Target, dynein gamma chain protein from the Terrabacteria group: MCTNGVNTSQFESMIDMADDYVAVGYRWTHKMAHMAEDGGFASASEKLHAAQALLADARALLDEAKLCVEEGVTVSNGITAKRV

Starting design, a 94-residue minibinder: HTKKERKAKQIKDLQDLIAIAKDLLEFLEDHLPKLKRMLKQAIKEAGGGNATPGQASQIAGLKQMIKNAIIGIPRTKQTIATLKEMIEAIKNSN

Predicted structure:
């Protein structure tokens, strides 16, 4: 389905691909934070945990962006969105 | 913790990072052909030279994502190789 000339199915797929990168970053950052803690780098571990939390927030926002795209398609087509 | 336990923990941590890097490599290798097909379709839907600003932005985004995947694949392979070398170095240390 195209909205404003944009292929929205493709756009949602692009968001999913971005989320794959963020998920990898989340897992990598989590492992690094623990390695830093084990190595005695407490300040680095603290920053890495903070970065991990920001990456979790980013995944939630990517999910919300997908829902916004879906709602835009539904409004454009006159169909009420079903969300569960 | 003993020296043997610390060494085993270090190796396990590096093995875990390799597993994560392999997942990234798999994503990139899966993404690239899909992105190329999406780009072809997006260009087709833009219909002969009068792409809307939204269509133009989407096409540019797809091109950038393709470029990133092409660069990312060999970079991720190098990361995996480096992690394996680090494991071997730990195995060969006292």
């Amino acid at each position: 389905m195209c909205t404003n000339g944009v292929n929205t199915s493709q756009f949602e797929s692009m968001i999913d691909m971005a989320d794959d990168y963020v998920a990898v970053g989340y897992r990598w950052t989590h492992k690094m934070a623990h390695m830093a803690e084990d190595g005695g780098f407490a300040s680095a571990s603290e920053k890495l945990h903070a970065a991990q939390a920001l990456l979790a927030d980013a995944r939630a926002l990517l999910d919300e962006a997908k829902l916004c795209v879906e709602e835009g398609v539904t409004v454009s087509n006159g169909i009420t969105a079903k969300r569960v | 913790h003993t020296k043997k336990e610390r060494k085993a923990k270090q190796i396990k941590d590096l093995q875990d990072l390799i597993a994560i890097a392999k997942d990234l490599l798999e994503f990139l290798e899966d993404h690239l052909p899909k992105l190329k097909r999406m780009l072809k379709q997006a260009i087709k839907e833009a219909g002969g030279g009068n792409a809307t600003p939204g269509q133009a932005s989407q096409i540019a985004g797809l091109k950038q994502m393709i470029k990133n995947a092409i660069i990312g694949i060999p970079r991720t392979k190098q990361t995996i190789a480096t992690l394996k070398e680090m494991i071997e170095a730990i195995k060969n240390s006292n």

The site ran along a helical stretch of the target from Gln10 to Asp38 and extended into the loop near its N-terminus. The binder's first helix covered most of it. At one end, binder Leu17 and Ile20 lay against target Trp28, surrounded by salt bridges: binder Lys9 to target Asp38, binder Asp13 and Asp16 to target Lys31, and binder Asp23 to target Arg27. In the middle, binder Leu24, Phe27, Leu28 and His31 covered target Asp20, Tyr21 and Val24.

Farther along, both binder helices met the target's Met14 and Met17 patch, through Leu35, Leu62 and Met65 among others. Binder Met38 rested on target Gln10 and Ser13, while binder Glu45, Gln55 and Gln58 made hydrogen bonds to the target's loop. All structures and binding changes described here were computed, and none was checked by experiment.

## Trial 1: Q58R/L62A

The double mutation Q58R/L62A, in the binder's second helix, made predicted binding much weaker than that of the starting design. Binder Gln58 had hydrogen-bonded to the backbone of target Asn7, and binder Leu62 had covered target Met14. Both replacements only grazed the target, and binder Glu45 and Gln55 lost their hydrogen bonds to the loop too. This end of the interface apparently loosened, though either mutation could have been responsible. The starting design remained the current lead.

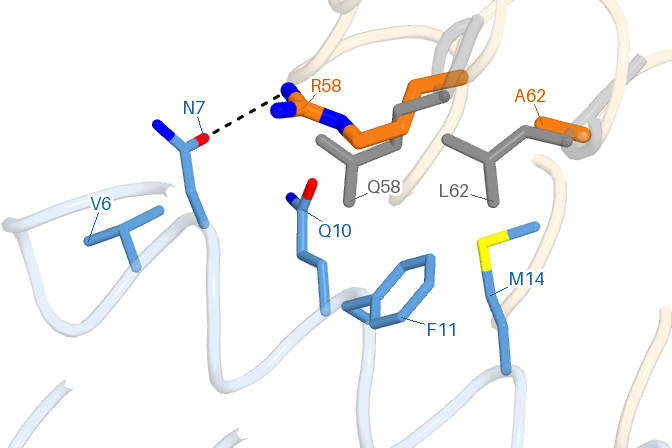
Q58R/L62A near target Asn7, Gln10 and Met14, with old side chains in gray, new ones in orange and target residues in blue. Throughout, dashed lines are the polar contacts of just the one model drawn; the discussion ignores those that don't recur across predictions.

## Trial 2: L62F

L62F, made alone, had a negative predicted effect. The phenylalanine still met target Met14 and also reached target Gln10, but binder Glu45 no longer lay against target Asn7. The rigid ring may have fitted this space less well than leucine, despite touching more of the target.

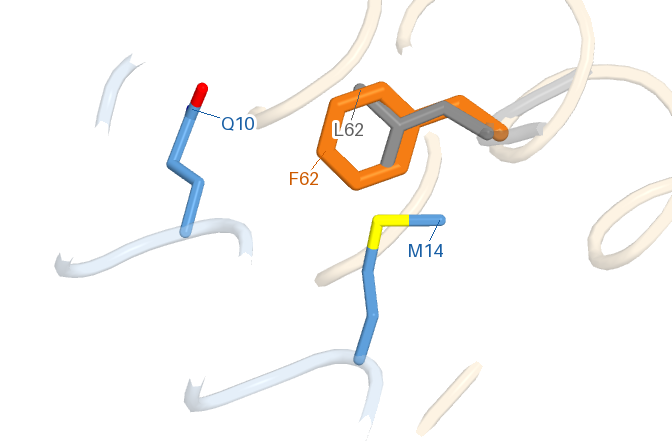
L62F beside target Gln10 and Met14.

## Trial 3: M38A

With M38A in the first helix, predicted binding was weaker. Alanine kept the contact and backbone hydrogen bond with target Gln10 but fell short of target Ser13. New hydrogen bonds, from binder Thr52 to the backbone of target Asn4 and from binder Gln58 to target Gln10, seemingly did not make up for removing the long nonpolar side chain.

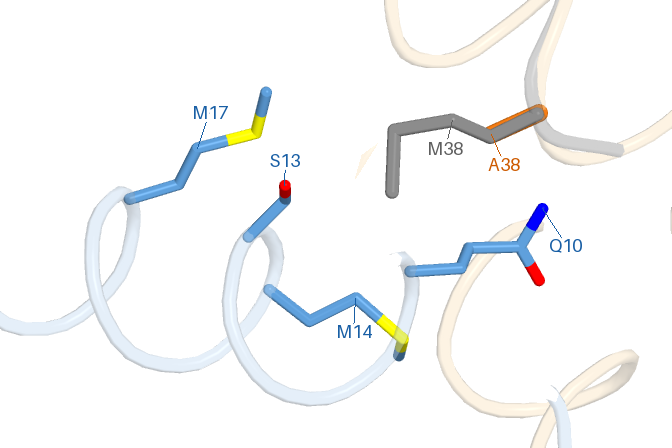
M38A among target Gln10, Ser13, Met14 and Met17.

## Trial 4: L17D

The predicted effect of L17D, in the first helix, was strongly negative. Binder Leu17 had nestled among target Trp28, Lys31 and Met35. The mutant could not be placed reliably on the target, so its contacts were unknown. A likely cause was the cost of stripping water from a short, charged side chain on a largely nonpolar surface.

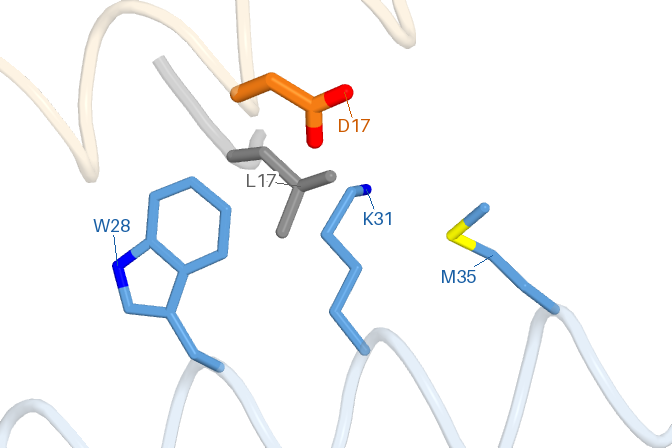
L17D with target Trp28, Lys31 and Met35.

## Trial 5: L17I/L62M

Combining L17I/L62M, one mutation in each helix, left predicted binding essentially unchanged. Binder Ile17 kept leucine's partners and added target Met32, while binder Met62 stayed against target Met14. Nearby contacts shifted, with binder Phe27 taking over from Leu24 at target Tyr21. Both positions seemed to accept a hydrophobic residue of similar size, although opposing effects could have cancelled. The pair was not carried forward.

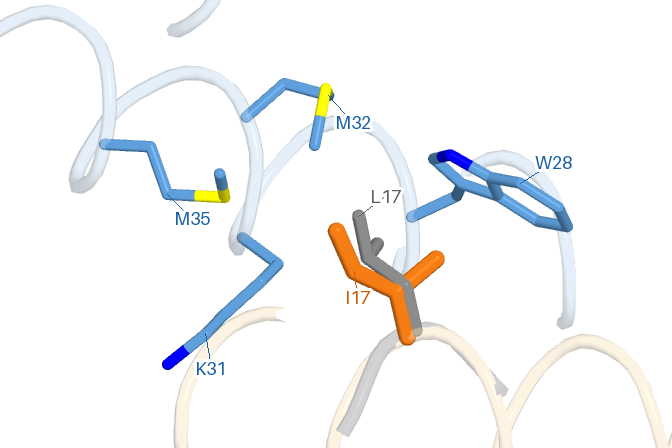
L17I among target Trp28, Lys31, Met32 and Met35.

## Trial 6: D13V/Q55P

D13V/Q55P, at opposite ends of the interface, weakened predicted binding. Binder Val13 still touched target Lys31 and Met35, and it removed a negative charge close to target Asp38, but it gave up the salt bridge to Lys31. Binder Pro55 remained beside target Gly5 without glutamine's hydrogen bond to that backbone. Either polar loss could have mattered, as could proline's tendency to disturb a helix.

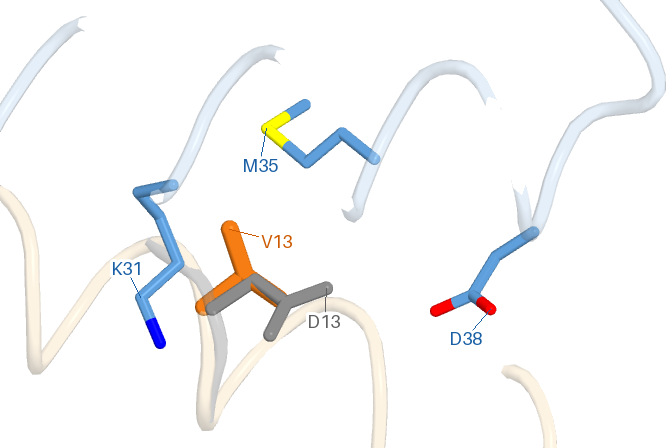
D13V near target Lys31, Met35 and Asp38.

## Trial 7: L17Y

For L17Y, the predicted effect was negative. Tyrosine retained target Trp28 and Lys31 and hydrogen-bonded to the backbone of target Met32, but neither it nor binder Asp13 now touched target Met35. Binder Gln55 also lost its hydrogen bond to the loop. The larger ring probably spoiled a close fit that was worth more than the new bond.

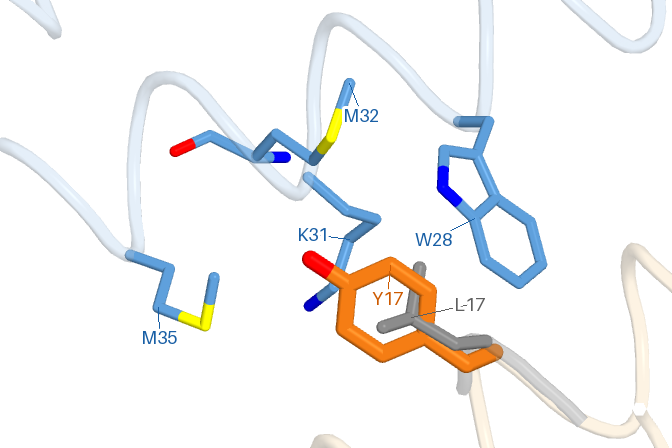
L17Y beside target Trp28, Lys31, Met32 and Met35.

## Trial 8: D13Y/Q58Y

D13Y/Q58Y put a tyrosine in each helix, and predicted binding became far weaker. No dependable model of the complex emerged. Tyrosine could not have reproduced the salt bridge from binder Asp13 to target Lys31, and it may have been too bulky to replace binder Gln58 at the backbone of target Asn7. The two effects could not be separated.

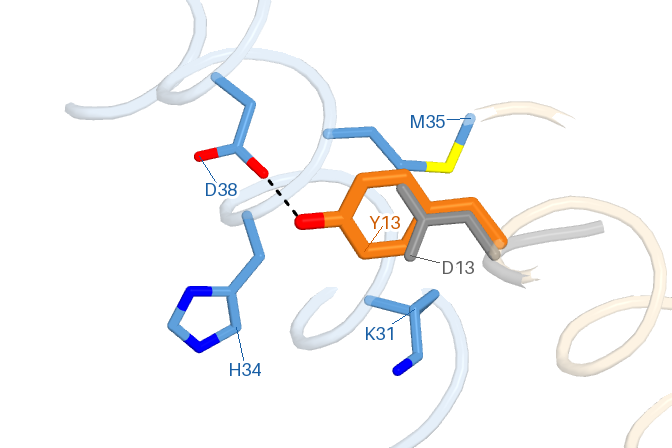
D13Y with target Lys31, His34, Met35 and Asp38.

## Trial 9: M38Q

M38Q had a large negative predicted effect. Glutamine formed a hydrogen bond to target Ser13, but lost methionine's packing against target Gln10 and Ser13, along with the backbone hydrogen bond to Gln10. Since the two side chains are similar in length, the result suggested that nonpolar character mattered here. Alanine, which had preserved the Gln10 interactions, had cost less.

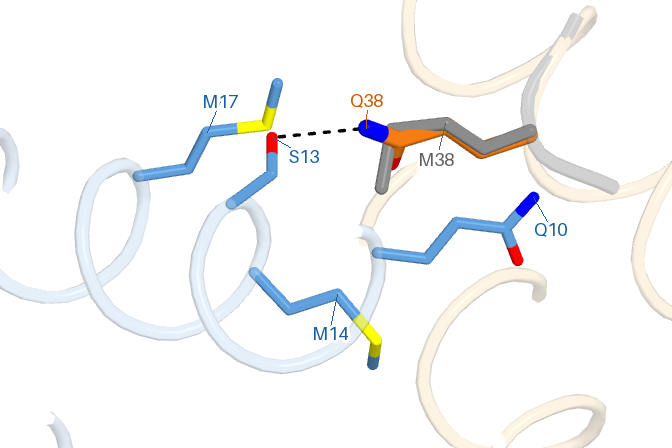
M38Q near target Gln10, Ser13, Met14 and Met17.

## Trial 10: L28Q

With L28Q, midway along the first helix, predicted binding was stronger. Glutamine lay against target Tyr21, as leucine had. The gains appeared elsewhere: binder His31 now reached Tyr21 too, and binder Lys9 settled against target Asp38. An amide may have suited the partly polar tyrosine and allowed a small adjustment of the helix, though glutamine's own contacts did not explain the gain. The L28Q design became the current lead.

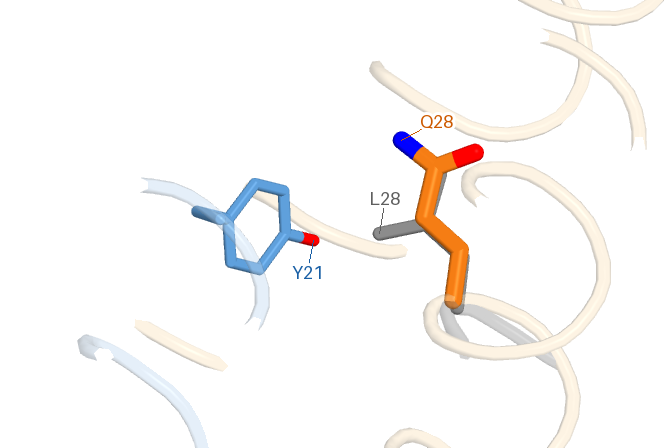
L28Q beside target Tyr21.

## Trial 11: L35K/Q55N

Adding L35K/Q55N to the current lead weakened predicted binding sharply. Binder Lys35 still touched target Met17, but brought a charge to a hydrophobic patch. The shorter binder Asn55 stayed by target Gly5 without bonding to its backbone. Contacts from binder His31 to target Tyr21 and from binder Met38 to target Ser13 also disappeared. Partial burial of the lysine was a plausible cause, but it was not tested alone.

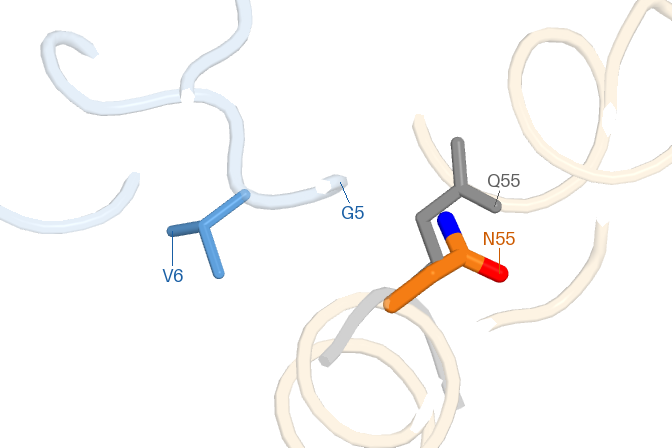
Q55N next to target Gly5 and Val6.

## Trial 12: F27H/G61A

The pair F27H/G61A had a positive predicted effect. Binder His27 kept phenylalanine's contact with target Asp20 and let go of target Val24. In the second helix, binder Ala61 only skimmed target Met14, like the glycine before it. Binder His31 gained a hydrogen bond to target Tyr21, and binder Met38 shifted from target Ser13 to Met14.

Histidine may have been a better neighbour for an acidic residue, and alanine generally stabilizes a helix relative to glycine, but neither could be credited alone. Both joined L28Q in the current lead.

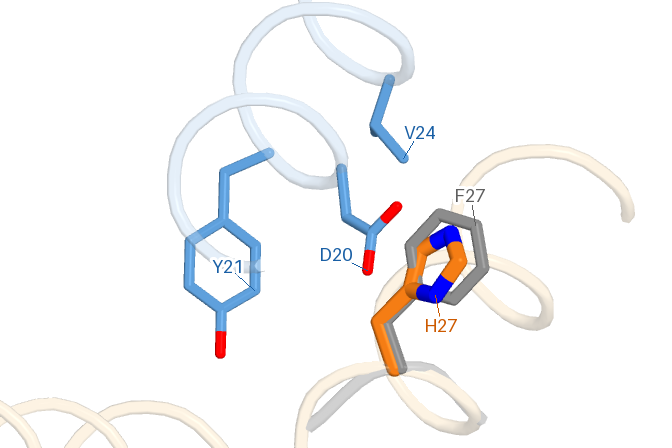
F27H among target Asp20, Tyr21 and Val24.

## Trial 13: L17R

L17R left predicted binding much weaker. Arginine held on to target Trp28 but lost leucine's contacts with target Lys31 and Met35. Neighbouring binder Asp13 also parted from Lys31, breaking their salt bridge. A positive charge placed near that lysine probably disrupted the charge pairing as well as the nonpolar fit.

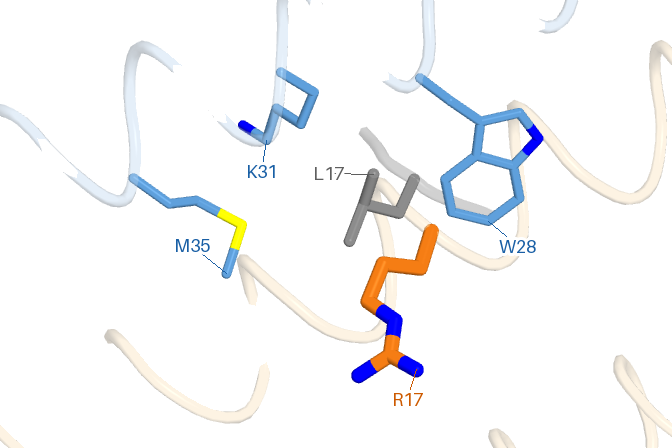
L17R near target Trp28, Lys31 and Met35.

## Trial 14: L17Y/Q28V

The predicted effect of L17Y/Q28V was negative. Binder Tyr17 again traded target Met35 for Met32, bonding to the latter's backbone, and binder Asp13 again lost touch with Met35. Binder Val28 remained against target Tyr21. The resemblance to trial 7 pointed to the tyrosine, although removing the previously favorable glutamine may have contributed.

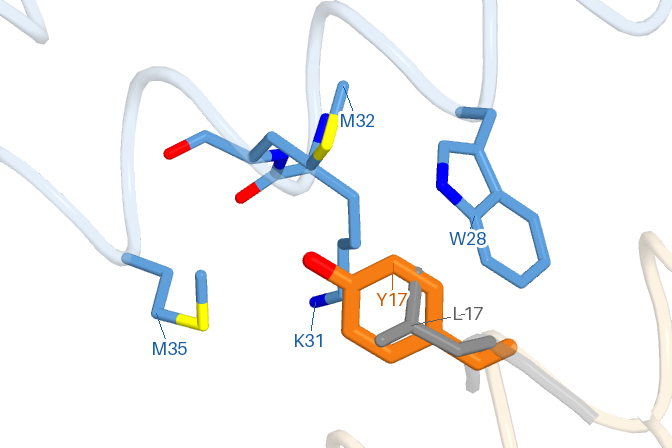
L17Y with target Trp28, Lys31, Met32 and Met35.

## Trial 15: D23E

D23E, in the first helix, made no appreciable difference to predicted binding. Glutamate preserved the salt bridge to target Arg27 and, being longer, also reached target Val24. Either acid seemed able to pair with the flexible arginine, and the current lead kept Asp23.

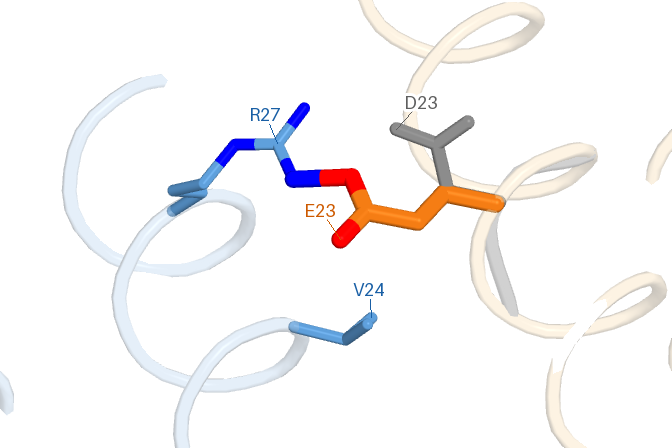
D23E beside target Val24 and Arg27.

## Trial 16: L17A

After L17A, predicted binding was far weaker. Alanine reached target Trp28 but was too short for target Lys31 and Met35. Because this mutation added neither charge nor bulk, it gave the clearest indication that leucine contributed by filling the space among these residues.

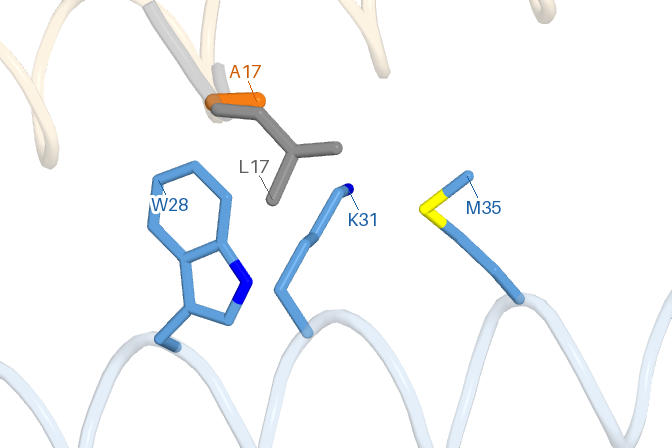
L17A among target Trp28, Lys31 and Met35.

## Trial 17: I20T/A42V

I20T/A42V, both in the first helix, had a negative predicted effect. Binder Thr20 kept target Trp28 but lost isoleucine's contact with target Arg27. Binder Val42, like alanine, had only marginal contact with target Gln10, while nearby binder Met38 moved from target Met14 to Met17. The smaller, more polar threonine was the likelier cause, but an indirect effect of valine remained possible.

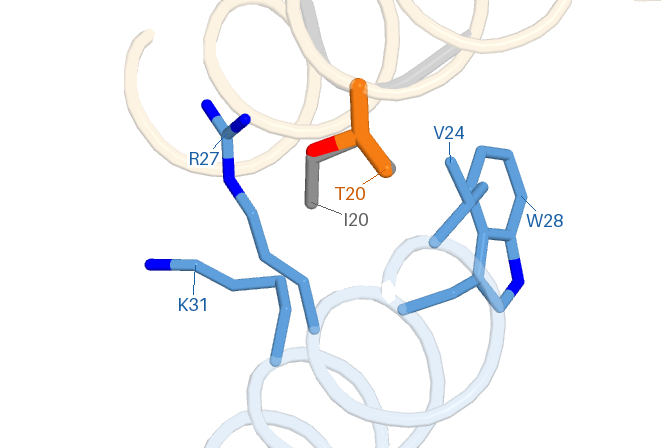
I20T near target Val24, Arg27, Trp28 and Lys31.

## Trial 18: M38L/E45F

M38L/E45F, toward the end of the first helix, gave weaker predicted binding. Binder Leu38 touched target Gln10 but lost the backbone hydrogen bond to it and the contact with target Met14. Binder Phe45 leaned on target Gly5 instead of bonding to target Asn7, and binder Gln58 lost its bond to Asn7 as well. The branched leucine, the loss of polar links to the loop, or both could have accounted for the decline.

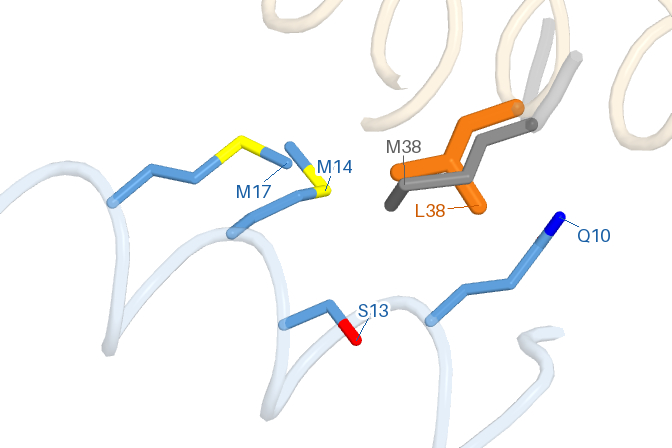
M38L with target Gln10, Ser13, Met14 and Met17.

## Trial 19: L83I

For L83I, in the second helix, the predicted effect was neutral. Leucine and isoleucine both sat at the fringe of the interface, scarcely reaching target Trp28, so the exchange presumably altered little that the target encountered. It was not retained.

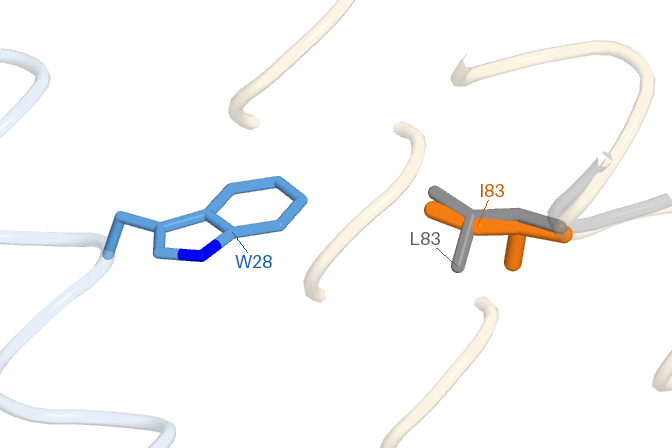
L83I near target Trp28.

## The final design and the target's preferences

The best design overall came from trial 12 and carried F27H/L28Q/G61A. Its predicted binding was much stronger than that of the starting design, and its interface was modelled with confidence.

Final sequence: HTKKERKAKQIKDLQDLIAIAKDLLEHQEDHLPKLKRMLKQAIKEAGGGNATPGQASQIAALKQMIKNAIIGIPRTKQTIATLKEMIEAIKNSN

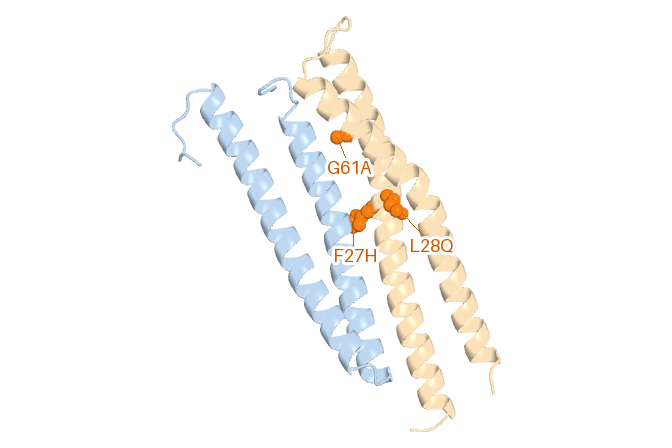
The whole final complex, with the target in pale blue, the binder in pale orange and the F27H/L28Q/G61A side chains as orange spheres.

The predictions favored well-fitted hydrophobic side chains at both ends of the target's helical stretch. The evidence was clearest at binder position 17, where leucine, or probably isoleucine, suited target Trp28, Lys31 and Met35. Tyrosine did worse, and alanine or a charge of either sign did much worse. At the other end, binder Met38 was preferred to alanine or glutamine near target Gln10, and binder Leu62 to phenylalanine at target Met14. Paired mutations suggested, less firmly, keeping binder Ile20 and Leu35 nonpolar.

Between these patches, the predictions favored polar side chains facing target Asp20 and Tyr21: glutamine at binder position 28, alongside the hydrogen-bonding His31, and histidine at 27, which was tested only together with alanine at 61.

Around the edges, the favored designs kept acids at binder positions 13, 16 and 23 opposite target Lys31 and Arg27, and hydrogen bonds from binder Glu45 and Gln58 to target Asn7. Binder Asp16 was never varied, and the other interactions were removed only in double mutants or as side effects, so their individual worth remained uncertain. On balance, the predictions favored preserving these polar partners and avoiding bulky or nonpolar replacements for them.